Researcher: How can an antibody fit a surface that mixes acidic side chains, which are costly to strip of water, with aromatic rings and small polar groups? That is the problem at this site on a cupin from Actinomycetes.

Target: MFTYAFFVPAGVWDPPHHHCADVHLIVLSGELRLGIGEEFTPSAAETFPSGRFLHVPAGRAHFDGAEVDTVLIGTAVGPWSTEYVSSAWAEGG

Starting antibody Fv: VH: QVQLQQSGAELVKPGASVKISCKASGYTFTKDYMNWVKQRPGKGLEWIGQINPYNGRTNYNGKFKGKATLTADKSSSTAYMQFSSLTSEDSAVYFCARSPAKSGNILDYWGQGTTLTVSS VL: DIQMTQTTSSLSASLGDRVSISCRASQDIGRWVNWYQQKPDGTVKLLIHYSNNLVSGVPSRFSGSGFGTDYSLTITNLEQEDIATYFCQQVYDYPWTFGAGTKLEIK

Folding the sequences together gives this model.
């Protein structure tokens, strides 16, 4: 199991993608926006304020970003990979 | 350099079908989305829909569901849009435009446009 | 559907001028607005995405701004090549929608 920190600058988004491992995140500061699905629909993103915990299951397509500078603490088990929904490539996971 | 080359102008009769092509080069066709946009003379732009060429999955503007069919041929790096039951309302210039999967909801490269004229 | 309104259909200006083109969304859409240029020959290119991010290769005299419902595209030091129609587009929710366009002419 790995624990790491992410900095998500204000205005930065990651389009629909998924991971080969479960992701557990806590919003340390700022505000995470995250939506479920393979379509990049910002209107459907849920808001996760500081102190919120969230779980993104392995293989669950999602998109995420922030409108304010945001710091996350994440944990995952095993090798990490990111596969974008329109892409055929994947990293080992 | 990314290029989207569309098929030539079409003149068709009402009730006919037409299939417009968009050949992509300069990038991996299956890694990005392809969109289609309608422009009537002197009018704004309407988004018709998009296709993921990797798996064939589509998302249509409800206005064009049942009117337009989007397909893609991986082997030729070509996207297609087919219309059926054409009317004069379908006379327009049609563009294909790419949305990069990693850059989100933008139309970063556009084809040259295909003029469709539906006339009796 | 989210409407994007460009109330100015055409705009006339002189070389070297500064012009601003406005676009209003029918609801709060954050910064999910793109701007496109369509030249008189019909070719279309992306200028600005996410309200104010300038696309690589686009001249720095183009800029975008806005958050919420009101957006603008600004062109400084206007040049002959800037004769075009400019469209805003929202990409906050499907279906994506465009403004009606603002035609820029150089006198």
């Amino acid at each position: 199991m790995f624990t790491y920190a992410f900095f998500v600058p204000a205005g930065v988004w990651d389009p629909p993608h998924h991971h080969c491992a479960d992701v557990h995140l806590i919003v340390l500061s700022g505000e995470l926006r995250l939506g479920i699905g393979e379509e990049f629909t910002p209107s459907a993103a849920e808001t996760f304020p500081s102190g919120r915990f969230l779980h993104v299951p392995a293989g669950r397509a999602h998109f995420d970003g922030a409108e304010v500078d945001t710091v996350l603490i994440g944990t995952a088990v095993g090798p990490w990979s990111t596969e974008y929904v329109s892409s055929a490539w994947a990293e080992g996971g | 350099q990314v290029q989207l080359q569309q098929s030539g102008a079409e003149l068709v009769k009402p009730g006919a079908s037409v299939k417009i092509s968009c050949k992509a080069s300069g990038y991996t066709f299956t890694k990005d989305y392809m969109n289609w946009v309608k422009q009537r003379p002197g009018k704004g732009l309407e988004w018709i829909g998009q296709i993921n060429p990797y798996n064939g999955r589509t998302n249509y503007n409800g206005k064009f569901k049942g009117k337009a069919t989007l397909t893609a041929d991986k082997s030729s790096s070509t996207a297609y849009m087919q219309f059926s039951s054409l009317t004069s309302e379908d006379s327009a210039v049609y563009f294909c435009a790419r949305s990069p999967a990693k850059s989100g909801n933008i139309l970063d490269y556009w084809g040259q446009g295909t003029t469709l004229t539906v006339s009796s | 559907d989210i409407q994007m309104t460009q109330t100015t259909s055409s705009l006339s200006a002189s070389l070297g001028d500064r012009v601003s083109i406005s676009c209003r969304a029918s609801q709060d859409i954050g910064r999910w607005v793109n701007w496109y240029q369509q030249k008189p020959d019909g070719t279309v290119k992306l200028l600005i995405h996410y309200s104010n991010n300038l696309v690589s290769g686009v001249p720095s005299r183009f800029s975008g701004s806005g958050f919420g419902t009101d957006y603008s595209l600004t062109i400084t030091n206007l040049e002959q090549e800037d004769i075009a129609t400019y469209f805003c587009q929202q990409v906050y929710d499907y279906p994506w929608t465009f403004g009606a366009g603002t035609k820029l002419e150089i006198k």

Modeller: All structures and outcomes here come from computation, with nothing measured experimentally. H: and L: mark the antibody's heavy and light chains, each numbered sequentially, and unprefixed residues are the target's. Each mutant is compared with the baseline, the best design so far.

Researcher: What do H:lysine 31 to valine and H:lysine 102 to phenylalanine do together?

Modeller: They are predicted to be strongly deleterious. In the baseline, H:Lys31 in CDR-H1 rests on Trp89 and hydrogen-bonds through its backbone to Ser86, while H:Lys102 in CDR-H3 lies against Tyr84. The mutant has no reliable pose, so the cause is unclear.

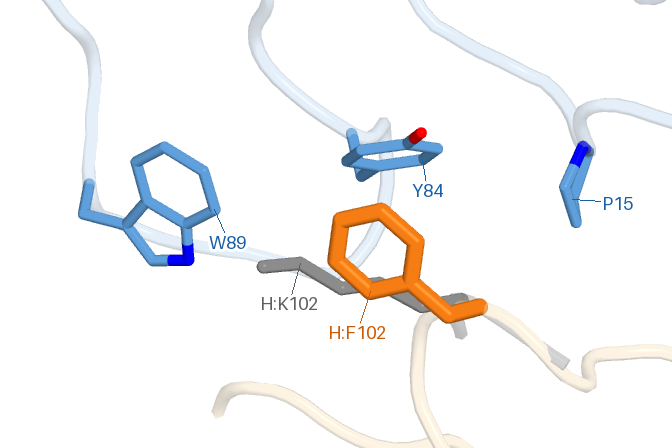
H:lysine 102 to phenylalanine overlaid on the baseline pose near Pro15, Tyr84 and Trp89, with the old side chain gray, the new orange and target residues blue. Each close-up shows one of several predicted models, with close polar atoms joined by dashes; the text goes by what most predictions agree on, which may be fewer bonds.

Researcher: And H:tyrosine 33 to asparagine with L:arginine 31 to threonine?

Modeller: This pair is predicted to be strongly deleterious too. H:Tyr33 only grazes Glu38 and Val85, and L:Arg31 only brushes Gly11 and Glu67. Such faint contacts do not explain why the mutant cannot be placed dependably.

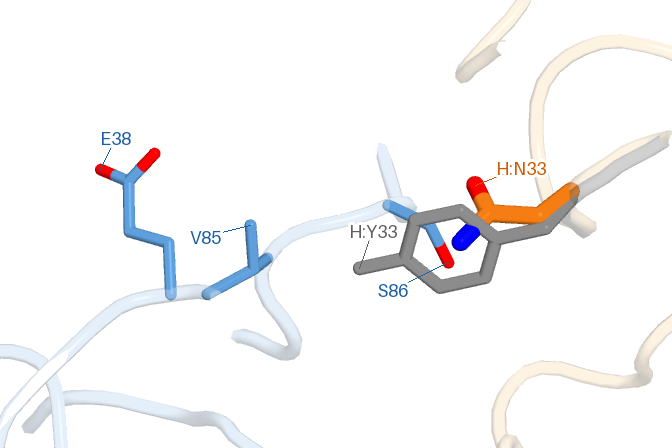
H:tyrosine 33 to asparagine overlaid on the baseline pose near Glu38, Val85 and Ser86.

Researcher: What about H:tyrosine 54 to arginine and H:asparagine 59 to glutamine, in CDR-H2?

Modeller: They are predicted to be deleterious. The tyrosine packs against Ala88, whereas arginine just skims Val85, and glutamine loses asparagine's contact with Glu39. The longer, more flexible replacements apparently fit less snugly.

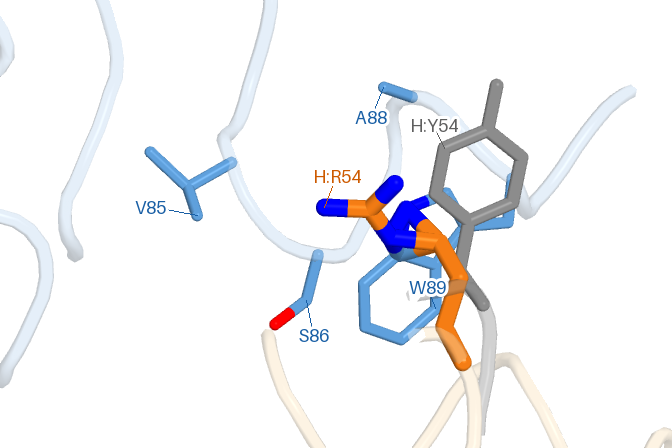
H:tyrosine 54 to arginine beside Val85, Ser86, Ala88 and Trp89.

Researcher: How does H:arginine 57 to isoleucine fare with L:tyrosine 50 to aspartate?

Modeller: The prediction is strongly deleterious. Isoleucine cannot keep H:Arg57's salt bridge to Glu38. L:Tyr50 in CDR-L2 packs against Gly11 and Trp13 and hydrogen-bonds to Trp13 and Glu67. Aspartate might repel that glutamate, though no trustworthy pose emerges to show it.

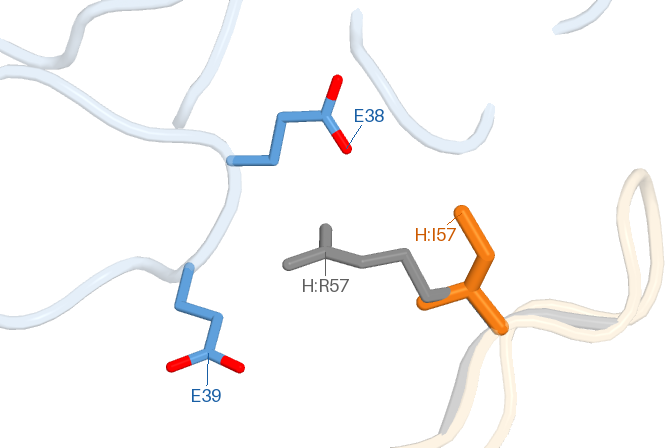
H:arginine 57 to isoleucine overlaid on the baseline pose near Glu38 and Glu39.

Researcher: Take H:asparagine 52 to arginine with L:tyrosine 94 to tryptophan.

Modeller: This mutant is predicted to be beneficial and becomes the baseline. Asparagine hardly reaches Ser86, but arginine pairs with Glu38 and lies against Trp89. In CDR-L3, tryptophan keeps the packing on Thr41 and adds a hydrogen bond to it. These gains seem to outweigh losing the H:Arg57 bridge to Glu38 and the H:Asn59 contact with Glu39.

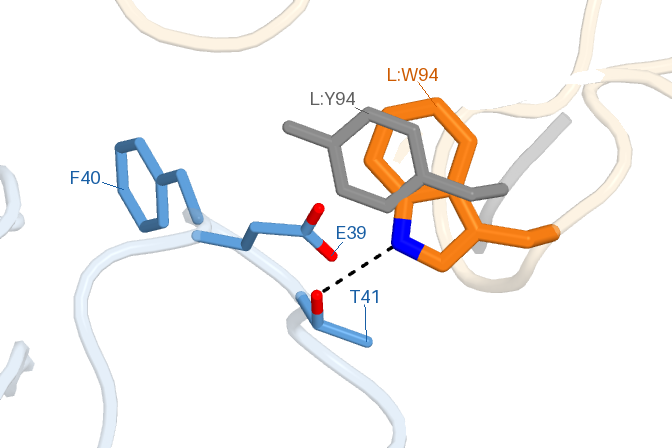
L:tyrosine 94 to tryptophan beside Glu39, Phe40 and Thr41.

Researcher: And H:asparagine 105 to serine with L:tryptophan 32 to glutamate?

Modeller: They are predicted to be highly deleterious, leaving no credible pose. H:Asn105 hydrogen-bonds to the Phe40 backbone, which serine may be too short to reach. L:Trp32 in CDR-L1 covers Trp13, Phe40 and Pro42, a nonpolar patch that probably suits a carboxylate poorly.

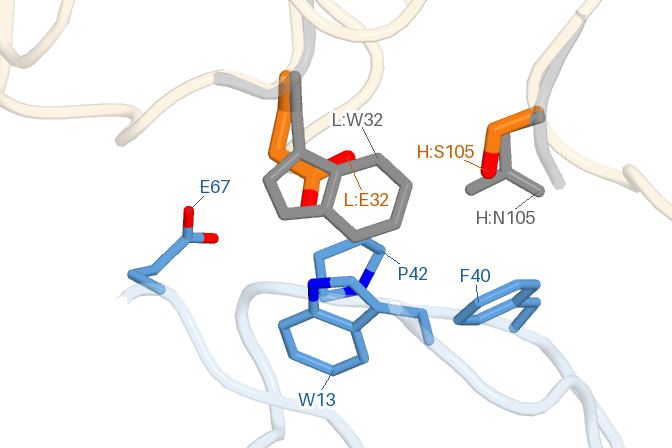
L:tryptophan 32 to glutamate and H:asparagine 105 to serine overlaid on the baseline pose near Trp13, Phe40, Pro42 and Glu67.

Researcher: What follows from H:serine 99 to arginine and L:tyrosine 50 to arginine?

Modeller: The combination is predicted to be beneficial, and both carry forward. Serine has no stable contact, whereas H:Arg99 forms a salt bridge with Glu39. L:Arg50 trades the ring's contacts for a bridge to Glu67 and a hydrogen bond to the Gly11 backbone. H:Gln50 and L:Trp94 also engage Glu39 now. Matching these acids with positive charge plausibly helps.

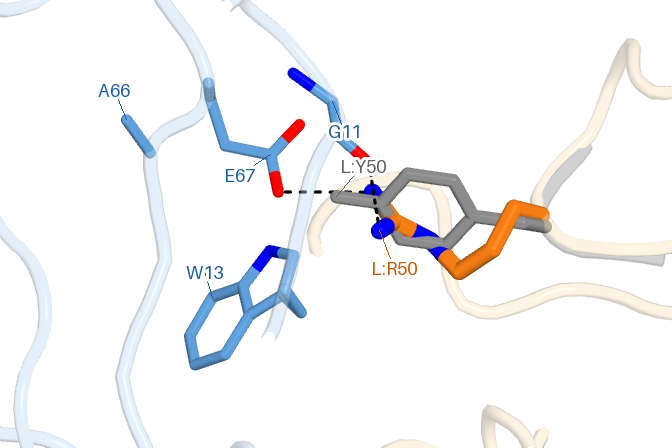
L:tyrosine 50 to arginine beside Gly11, Trp13, Ala66 and Glu67.

Researcher: Suppose H:tyrosine 33 to asparagine comes with H:arginine 99 to threonine.

Modeller: That is predicted to be deleterious. H:Tyr33 now packs against Trp89, while asparagine merely brushes Ser86. Threonine loses the Glu39 bridge, and H:Gln50's bond to Glu39 goes too. H:Arg57 regains its bridge to Glu38, apparently without compensating.

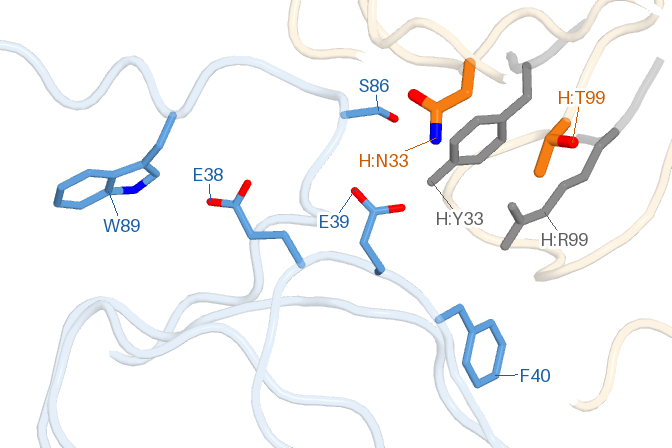
H:tyrosine 33 to asparagine and H:arginine 99 to threonine near Glu38, Glu39, Phe40, Ser86 and Trp89.

Researcher: What of H:lysine 31 to leucine and H:tyrosine 54 to phenylalanine?

Modeller: They are predicted to be neutral, so the baseline stays. Leucine keeps lysine's contact with Ala90 and adds Trp89, and phenylalanine meets Trp89 as tyrosine does. Neither the charge nor the hydroxyl seems essential against this helix.

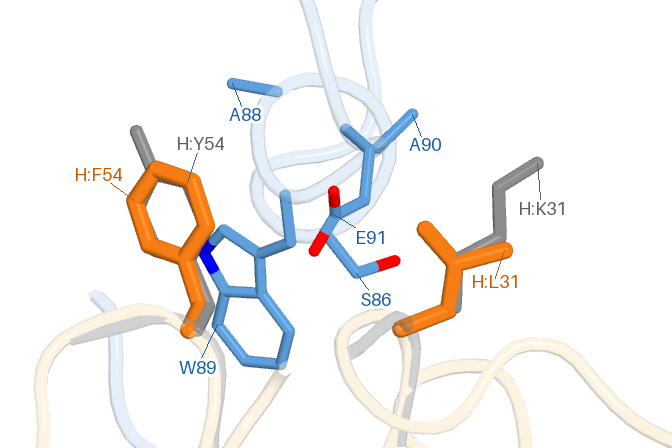
H:lysine 31 to leucine and H:tyrosine 54 to phenylalanine near Ser86, Ala88, Trp89 and Ala90.

Researcher: And L:tryptophan 32 to phenylalanine with L:arginine 50 to tyrosine?

Modeller: Together they are predicted to be deleterious. Phenylalanine touches the same patch with a smaller ring. Tyrosine recovers its earlier contacts but gives up the Glu67 salt bridge, and L:Trp94 stops packing against Thr41. Reduced coverage or lost charge pairing could be responsible.

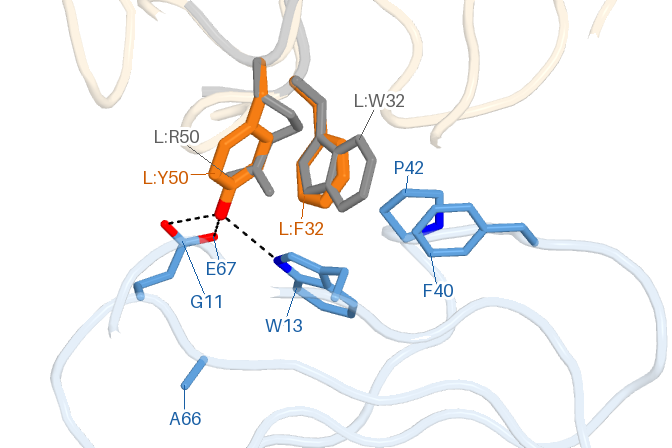
L:tryptophan 32 to phenylalanine and L:arginine 50 to tyrosine near Gly11, Trp13, Phe40, Pro42 and Glu67.

Researcher: How about H:asparagine 105 to aspartate and L:aspartate 93 to alanine?

Modeller: A strongly deleterious effect is predicted, with no settled pose. Aspartate lacks the amide hydrogens that asparagine can offer the Phe40 backbone, and alanine cannot make a side-chain hydrogen bond to replace L:Asp93's bond with Ser43. Either loss might matter.

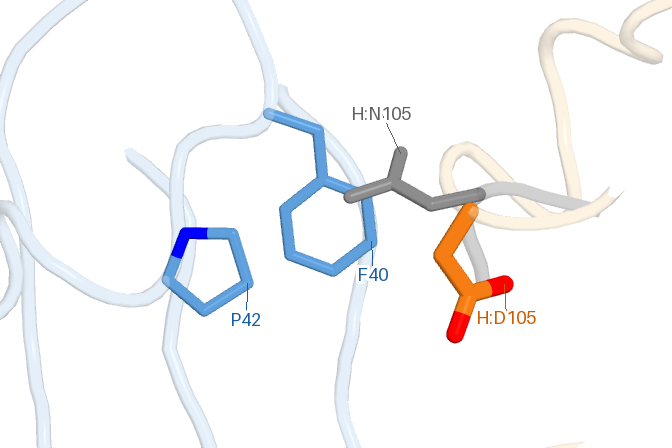
H:asparagine 105 to aspartate overlaid on the baseline pose near Phe40 and Pro42.

Researcher: Consider H:glycine 104 to proline with L:glycine 30 to arginine.

Modeller: These are predicted to be beneficial and join the baseline. Both glycines scarcely meet the target. Proline nestles against Pro15 and Phe40 and may stiffen CDR-H3. Arginine bridges to Glu31 and Glu67 and packs against Arg33, despite their like charges. H:Lys102 leaves Tyr84 and H:Asn105 loses its hold on Phe40, so those contacts appear replaceable.

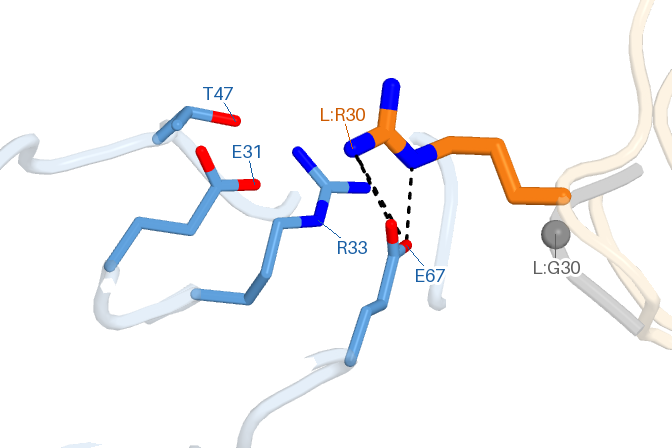
L:glycine 30 to arginine beside Glu31, Arg33, Thr47 and Glu67.

Researcher: What happens with H:arginine 99 to glutamine and L:aspartate 93 to glutamate?

Modeller: They are predicted to be severely deleterious. Uncharged glutamine cannot form the Glu39 salt bridge, and glutamate's extra length may spoil the hydrogen bond to Ser43. Without a dependable pose, both explanations are tentative.

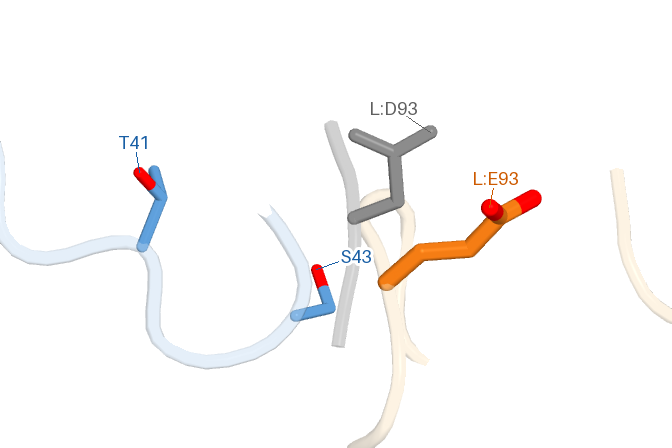
L:aspartate 93 to glutamate near Thr41 and Ser43.

Researcher: And H:asparagine 105 to phenylalanine with L:tryptophan 94 to leucine?

Modeller: This mutant is predicted to be deleterious. Phenylalanine packs against Phe40, which asparagine now only grazes. Leucine, however, loses tryptophan's packing on Glu39 and Thr41 and its hydrogen bond to Thr41. Losing that broad ring and its donor probably outweighs the gain.

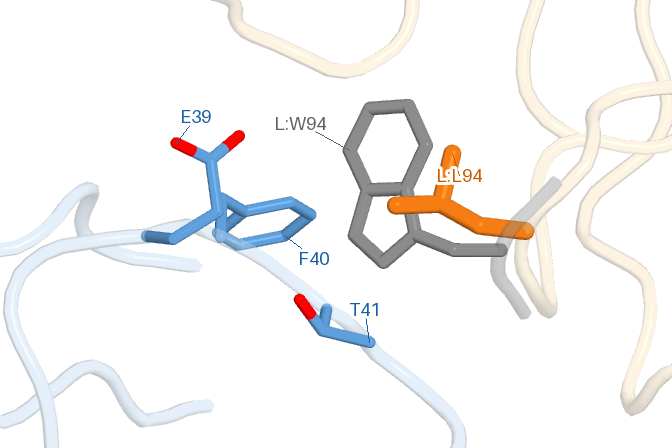
L:tryptophan 94 to leucine beside Glu39, Phe40 and Thr41.

Researcher: What do H:glutamine 50 to histidine and L:arginine 30 to glutamine give?

Modeller: The predicted effect is neutral, and neither is kept. Histidine preserves the hydrogen bond to Glu39. L:Gln30 gives up the bridges to Glu31 and Glu67 but hydrogen-bonds to Arg33 without charge repulsion. L:Arg50 resumes pairing with Glu67, perhaps offsetting the loss.

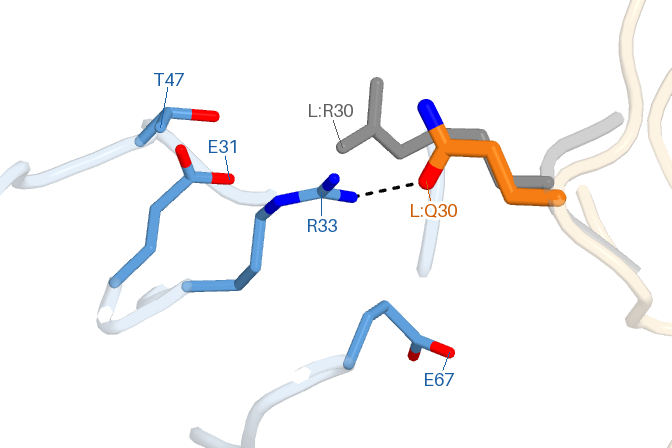
L:arginine 30 to glutamine beside Glu31, Arg33, Thr47 and Glu67.

Researcher: And H:tyrosine 33 to threonine with L:tyrosine 92 to asparagine?

Modeller: They are predicted to be deleterious. Threonine still touches Trp89, and asparagine retains the backbone hydrogen bonds to Ser43 but loses the packing against Pro42. The smaller side chains probably cover less nonpolar surface.

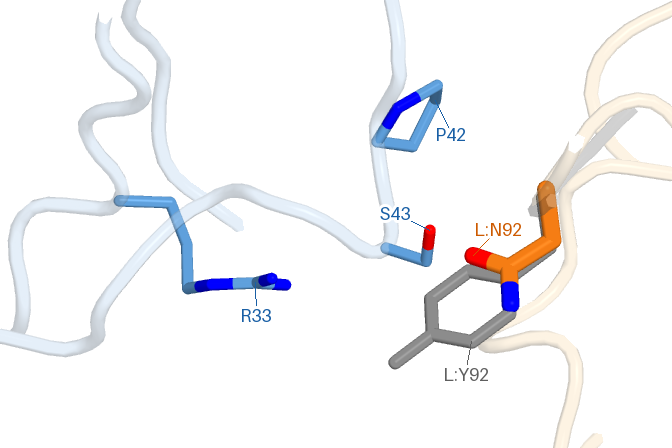
L:tyrosine 92 to asparagine beside Arg33, Pro42 and Ser43.

Researcher: Which design is best overall?

Modeller: The one combining H:Arg52, H:Arg99, H:Pro104, L:Arg30, L:Arg50 and L:Trp94. It is predicted to be far better than the start, with a confidently modelled interface.

Final design: VH: QVQLQQSGAELVKPGASVKISCKASGYTFTKDYMNWVKQRPGKGLEWIGQIRPYNGRTNYNGKFKGKATLTADKSSSTAYMQFSSLTSEDSAVYFCARRPAKSPNILDYWGQGTTLTVSS VL: DIQMTQTTSSLSASLGDRVSISCRASQDIRRWVNWYQQKPDGTVKLLIHRSNNLVSGVPSRFSGSGFGTDYSLTITNLEQEDIATYFCQQVYDWPWTFGAGTKLEIK

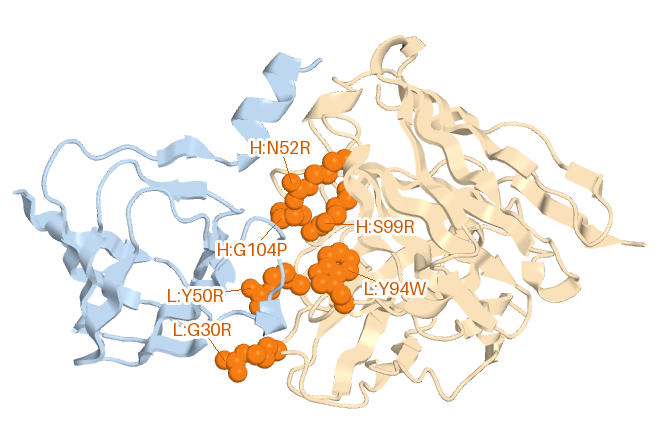
The final complex, with the target pale blue, the antibody pale orange and side chains that differ from the start as orange spheres.

Researcher: What does this target want from a binder?

Modeller: Paired mutations leave individual credit uncertain, but the predictions favor positive charge facing its glutamates. H:Arg99 meets Glu39, supported by a hydrogen bond from glutamine or histidine at H:50. Glu67 pairs with arginine at L:30 or L:50, and glutamine at L:30 seems tolerated with L:Arg50 present.

They also favor rings on the nonpolar patches: L:Trp32 over Trp13, Phe40 and Pro42, L:Tyr92 on Pro42, H:Pro104 on Pro15 and Phe40, and H:Tyr33 and an aromatic at H:54 around Trp89, alongside H:Arg52. L:Trp94 and L:Asp93 supply hydrogen bonds to Thr41 and Ser43. The predictions argue against acids at L:32, L:50 or H:105, removing the charge at H:99, altering L:Asp93, and shrinking the aromatics at H:33, L:32, L:92 or L:94.